# Mutating a nanobody against SdhE

The target is the FAD assembly factor SdhE from Gammaproteobacteria.

Target sequence: MSSSESKEDRKRRLTWQCRRGIKEIEVLIVPFFEKHFDSLSLDEQNNFEEFLKEQDADIFEWFTMRVKPTDPLMAAMVDVILSRMAPGL

Starting nanobody, numbered sequentially rather than by an antibody scheme: QVQLVETGGGLVQPGGSLKLSCAASGSISSFGTVGWYRQAPGKQRELVATMFNRLAIISEDSVKGRFTISRDNAKNTVYLQMNSLKPEDTAVYYCNAKPAGDDFPEYWGQGTQVTVSS

Predicted complex (target, then binder):
Amino acid sequence: MSSSESKEDRKRRLTWQCRRGIKEIEVLIVPFFEKHFDSLSLDEQNNFEEFLKEQDADIFEWFTMRVKPTDPLMAAMVDVILSRMAPGL
Amino acid sequence: QVQLVETGGGLVQPGGSLKLSCAASGSISSFGTVGWYRQAPGKQRELVATMFNRLAIISEDSVKGRFTISRDNAKNTVYLQMNSLKPEDTAVYYCNAKPAGDDFPEYWGQGTQVTVSS
């Protein structure tokens, strides 16, 4: 359980991981990270980091709201992202 | 095979408005996203606005508050309302549709020119 990564190093790494091959998911993910990541609980921040490891195609499908993630933690993270970035839906 | 046709471009003075339309030959509700890119001379094509189903996203801070994306599913048409136009908005505007599912071929219109000039 190494703690060699600083908070600043974590933020730089996650900034890079928010970059996506599908531009339409990137323009939702990047502003979410920039505006809301620091206000998330530690558990939510860790869940967001795991979310960023998912494939672009899966994230795309989840953001269409036609397919729900089977993993409850991914479903919760998608709901958090959509609620913060698209109020009223 | 889906066809996308843009209309509504033209020459407009700074501060003016234009409404772009993208008519699709198929149902726009069947795509994962439908939206607008633009490409200014000498620049790369950039995402301006898109819709995940009913979720509208304006990609650029410089156009937020000025541009609005909407759609009419009955007409299979997506719109980009552009207000308070500036010379830096001058570009070819392209409609883009990305399917949902495992297949990622995307569809592009031929583009419509928007020129903002005094």

All structures and binding effects here are computed estimates that no experiment has tested.

## 1. T33L and L55F

Nanobody T33, in CDR1, rests on target E24 and F60, while L55, in CDR2, meets target A86. What happens when both become larger and more hydrophobic?

Prediction: The pair strongly destabilizes the complex, leaving no reliable pose. Crowding is plausible, but neither mutation can be singled out. The starting sequence remains the working design.

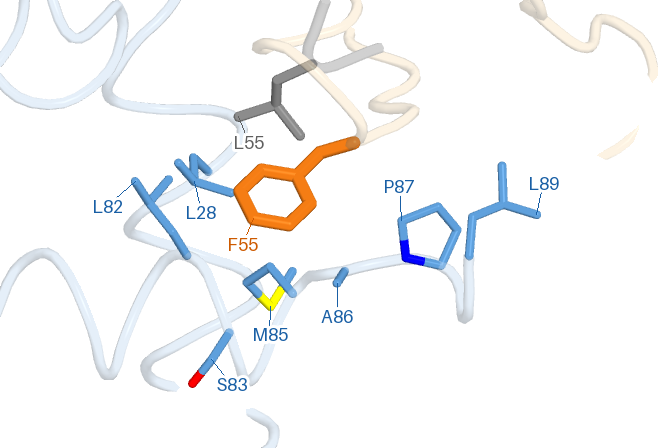
L55F near target L28, A86 and L89, with the old side chain gray, the new one orange and target residues blue. In every panel, a dashed line is a polar contact in that particular model; a bond that most other predictions lack is treated as absent in the text.

## 2. L55I and K98R

Nanobody L55 touches target A86, and K98, in CDR3, lies against target F60 and forms a salt bridge with E24. How do two conservative mutations fare?

Prediction: Stability is essentially unchanged, and neither is kept. I55 adds target L89, while R98 retains the salt bridge and touches I22 and F60. Preserving the charge may explain the tolerance.

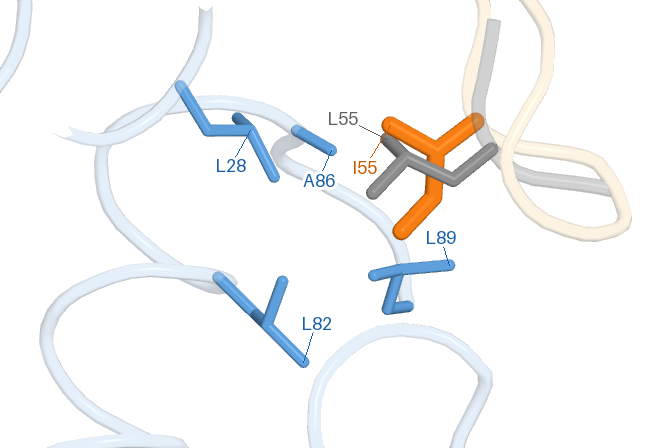
L55I near target L28, A86 and L89.

## 3. G32Y and K98H

In CDR1, G32 grazes target F60, T64 and R66, while nanobody K98 pairs with target E24. Can both positions take rings?

Prediction: The complex is greatly destabilized, with no dependable pose. Tyrosine may not fit, and the mostly neutral histidine would probably lose the salt bridge. Their effects cannot be separated.

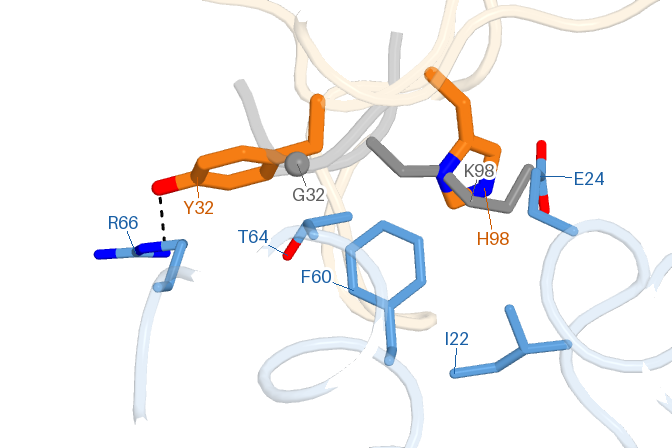
G32Y and K98H near target E24, F60 and R66.

## 4. T50N and L55V

In CDR2, T50 sits against target E24 and L55 against target A86. What do an amide and a shorter hydrophobic side chain do here?

Prediction: Together they destabilize the complex. N50 and V55 keep the same partners, so the contacts do not explain the loss.

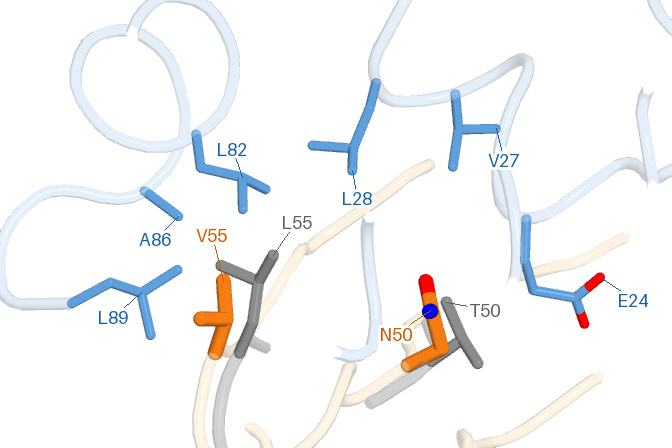
T50N and L55V near target E24, L28 and A86.

## 5. T50N

Nanobody T50 contacts target E24. What does asparagine do on its own?

Prediction: This mutant is sharply destabilizing and has no convincing pose. Threonine's compact, branched shape may suit the space beside E24, though why the loss was milder with L55V is unclear.

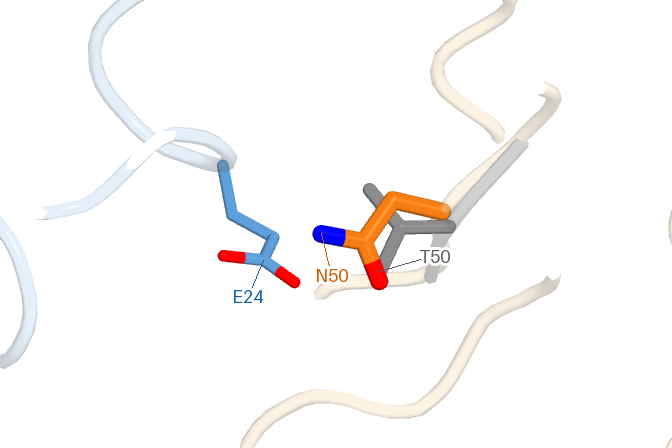
T50N beside target E24, laid onto the earlier design's pose.

## 6. I57L

In CDR2, I57 lies on target V27 and L28. Does moving the side chain's branch point matter?

Prediction: I57L stabilizes the complex and enters the working design. Leucine keeps both partners, although nanobody F52 loses target I25 and nanobody S59 loses target V27. Leucine may fit this hydrophobic helix surface more comfortably, but no added contact explains the gain.

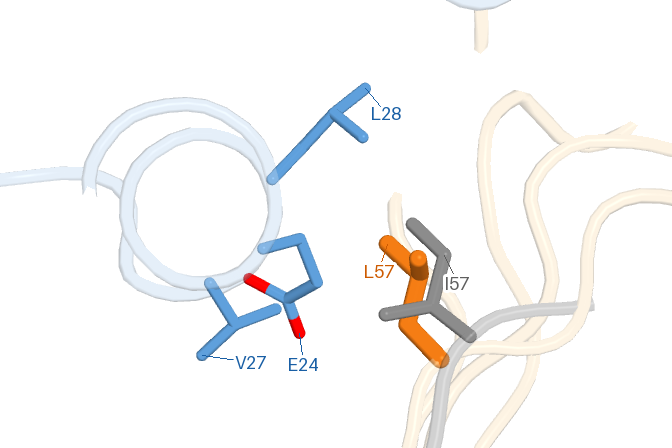
I57L near target V27 and L28.

## 7. N53P

N53, in CDR2, only brushes target M65. What follows from a rigid proline?

Prediction: Stability stays about level, so the mutation is set aside. P53 meets target T64 and R66, and nanobody R54 reaches target M65. Contact with target V27 passes from nanobody L57 to S59, a rearrangement with no evident net benefit.

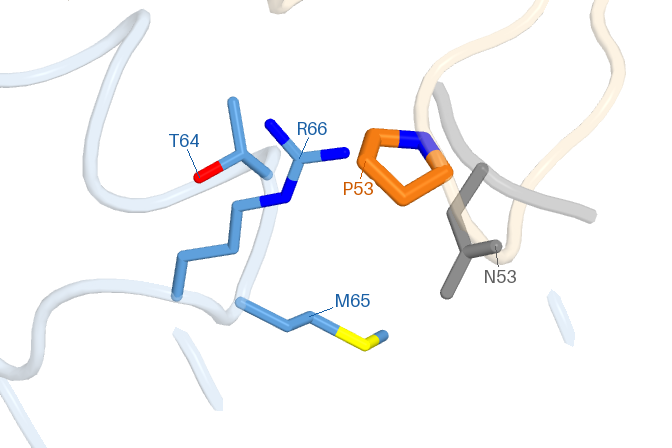
N53P near target T64, M65 and R66.

## 8. N53E and K98G

Nanobody N53 skims target M65, while K98 touches target I22 and F60 and pairs with E24. What if the first becomes acidic and the second loses its side chain?

Prediction: Severe destabilization follows, and no trustworthy pose emerges. Losing the salt bridge and lysine's packing is a likely cause, though N53E may contribute.

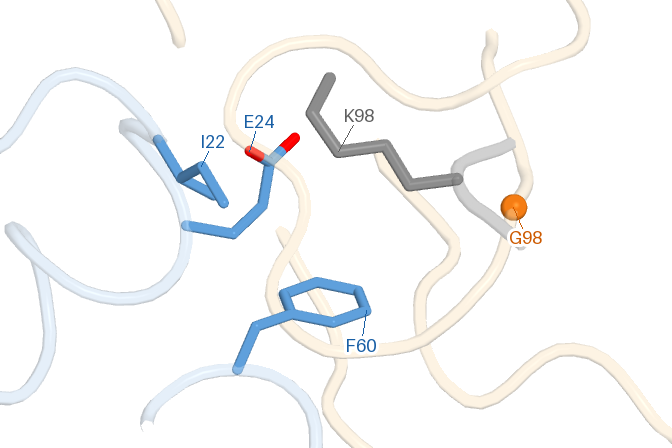
K98G near target I22, E24 and F60, laid onto the earlier design's pose.

## 9. G101S

G101, in CDR3, makes a backbone hydrogen bond to target E61. How does serine compare?

Prediction: The complex is stabilized, and G101S joins I57L in the working design. S101 has no persistent target contact, so the interface offers no explanation. Serine might restrain a loop that glycine leaves flexible.

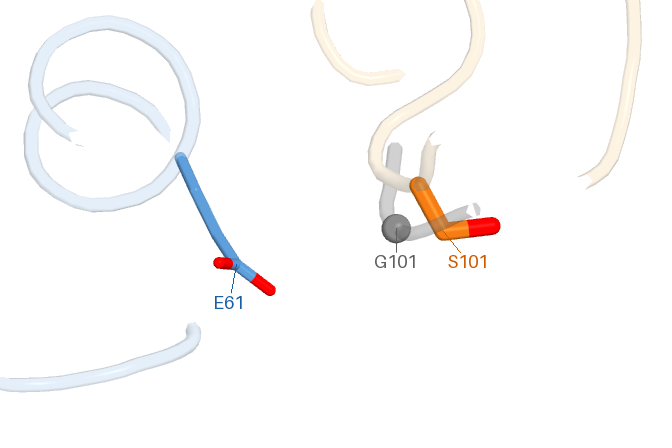
G101S near target E61.

## 10. L55Y

Nanobody L55 now touches target L28 and A86. What does a large aromatic side chain with a hydroxyl do?

Prediction: It destabilizes the complex considerably. Y55 reaches target L82, A86 and L89 and hydrogen-bonds to the F63 backbone, while nanobody K98 trades target F60 for I22. Despite the new contacts, fitting the ring may strain this version of CDR2.

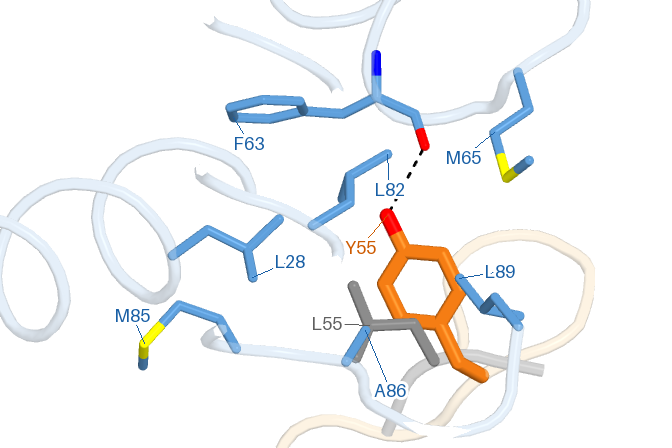
L55Y near target F63, L82, A86 and L89.

## 11. G32A

Nanobody G32 lightly touches target F60 and T64. Is there room for a methyl group?

Prediction: The mutation destabilizes the complex. A32 presses on both residues and nanobody N53 gains a hydrogen bond to the target F63 backbone, but nanobody L55 loses target L28. Even a small addition may shift the neighboring loops unfavorably.

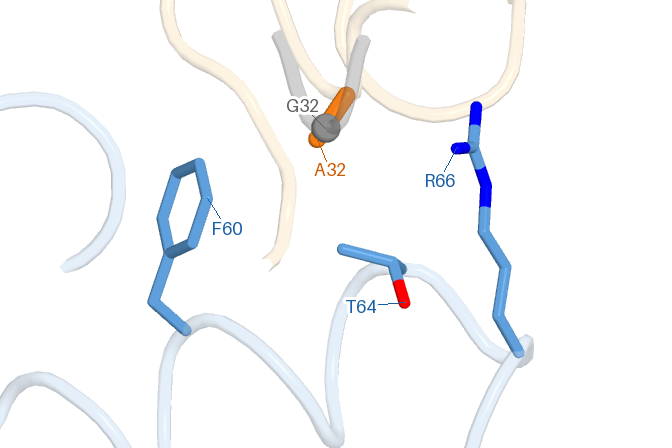
G32A near target F60, T64 and R66.

## 12. V34A

V34, in CDR1, has no lasting contact with the target. Does trimming it matter?

Prediction: V34A is destabilizing. Alanine also stays clear of the target, although nanobody D102 gains target A57. Valine may support the binding loops through packing inside the nanobody.

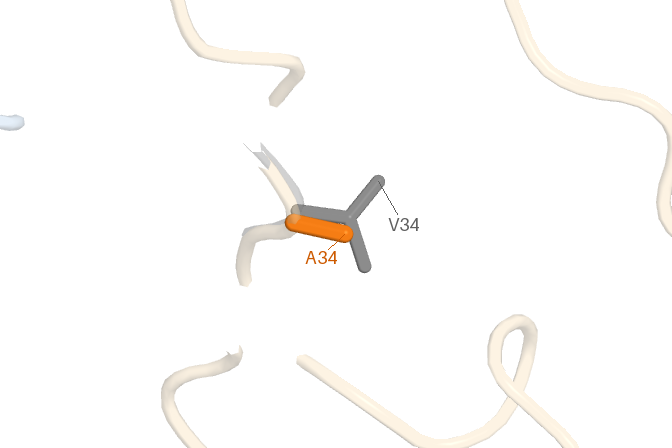
V34A, with no target residue close enough to draw.

## 13. P99S

P99, in CDR3, makes glancing contact with target F60. What if serine loosens the backbone?

Prediction: There is no appreciable change, and the working design keeps proline. S99 is just as marginal to F60, suggesting that the interface depends little on this side chain.

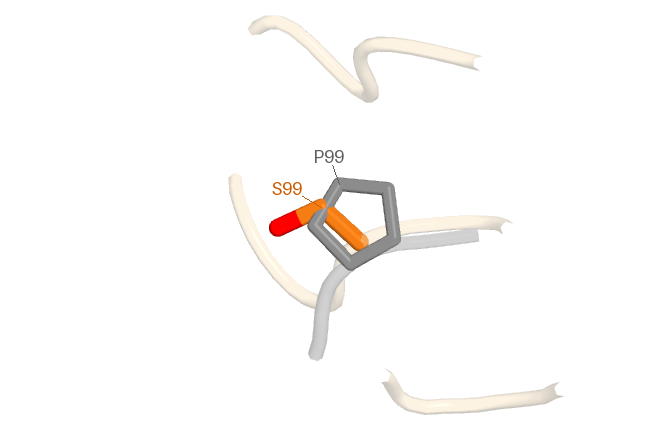
P99S, with no target residue close enough to draw.

## 14. L55I

Nanobody L55 rests on target L28 and A86. How does isoleucine behave without K98R, in the current working design?

Prediction: The complex is markedly destabilized. I55 trades target L28 for L89, and nanobody F31 loses its backbone hydrogen bond to target R66. Since mutant 2 was neutral, the effect of isoleucine seems to depend on the surrounding sequence.

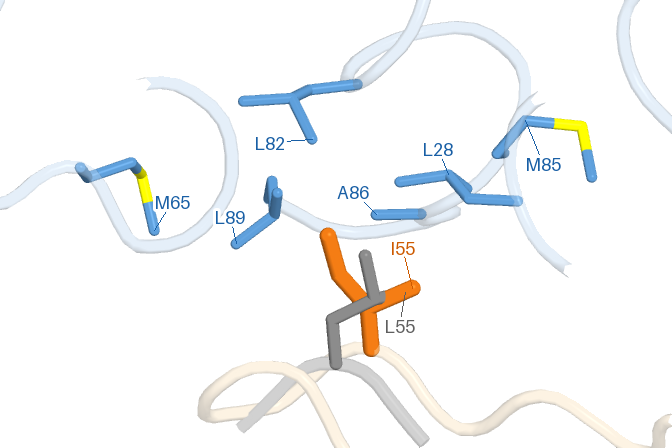
L55I near target L28, A86 and L89.

## 15. N53P and L55Y

Nanobody N53 grazes target T64 and M65, and L55 meets target L28 and A86. What happens when these previously tried mutations are combined?

Prediction: The pair stabilizes the complex, and both enter the working design. P53 lies against target T64 and R66. Y55 hydrogen-bonds to the target F63 backbone and touches L82, A86 and L89 as before, but now also L28 and M65. Neither mutation helped alone, so proline may shape CDR2 to seat the ring.

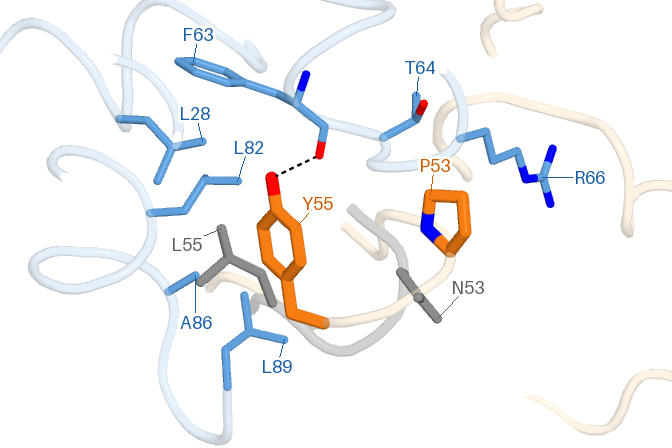
N53P and L55Y near target L28, F63, T64, R66 and A86.

## 16. S29R and P53L

In CDR1, S29 makes a backbone hydrogen bond to target R66, and nanobody P53 touches target T64 and R66. How do arginine and leucine fare?

Prediction: They heavily destabilize the complex, and no credible pose remains. Arginine could repel R66, and leucine could remove the constraint that suits Y55, but neither cause is isolated.

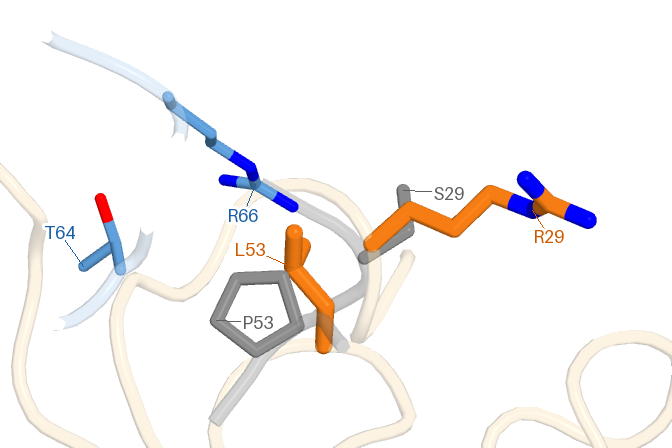
S29R and P53L near target T64 and R66, laid onto the earlier design's pose.

## 17. P53Q

Nanobody P53 sits on target T64 and R66. Can a flexible, polar glutamine take its place?

Prediction: P53Q destabilizes the complex and is not kept. Q53 holds no consistent target contact, supporting the idea that proline provides both packing and loop shape alongside Y55.

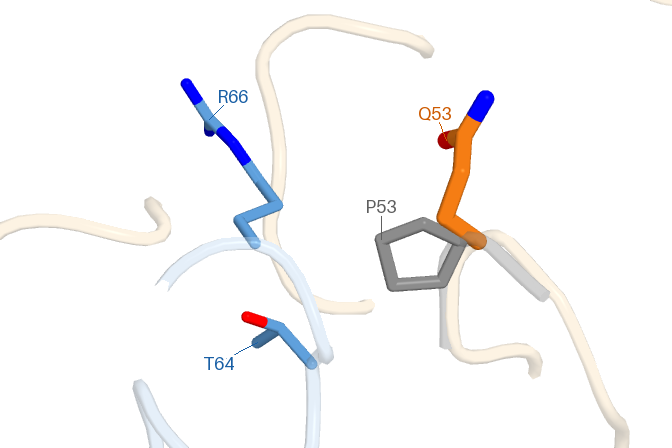
P53Q near target T64 and R66.

## What the predictions favor

The best design is mutant 15, carrying N53P, L55Y, I57L and G101S. It is predicted to form a much more stable complex than the starting nanobody, with a confidently modeled interface.

Final sequence: QVQLVETGGGLVQPGGSLKLSCAASGSISSFGTVGWYRQAPGKQRELVATMFPRYALISEDSVKGRFTISRDNAKNTVYLQMNSLKPEDTAVYYCNAKPASDDFPEYWGQGTQVTVSS

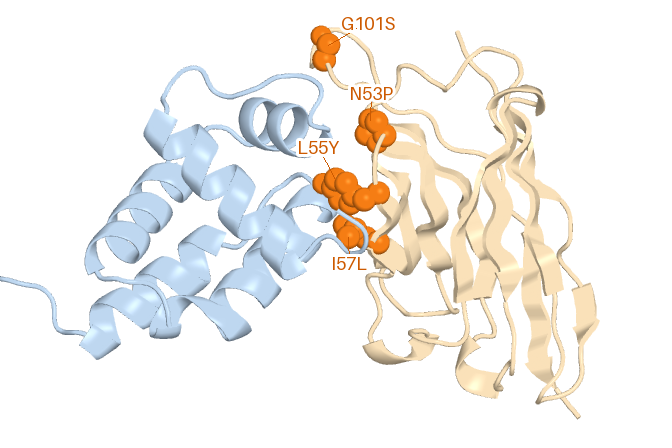
The final complex, with the target pale blue, the nanobody pale orange and the mutated side chains as orange spheres.

Around target E24, the predictions favor a positive side chain at nanobody position 98, a hydrogen bond from Y37, and compact threonines at 33 and 50. Target R66 takes backbone hydrogen bonds from nanobody S29 and S30.

The target's hydrophobic surface suits nanobody L47 against V27, L57 against L28, and the aromatic F52 against L28, F60 and F63. Nanobody Y55 fills the patch around target M65, L82, A86 and L89, but is favored only together with P53. Serine is preferred to glycine at nanobody position 101, despite making no steady contact.

In the nanobody, the predictions argue against enlarging G32, trimming V34, placing asparagine at 50 or replacing P53 once Y55 is present. Removing the charge at 98 also looks risky, though it was tried only alongside other mutations. Extra contacts alone do not ensure better predicted binding, so neighboring loop positions are best judged together.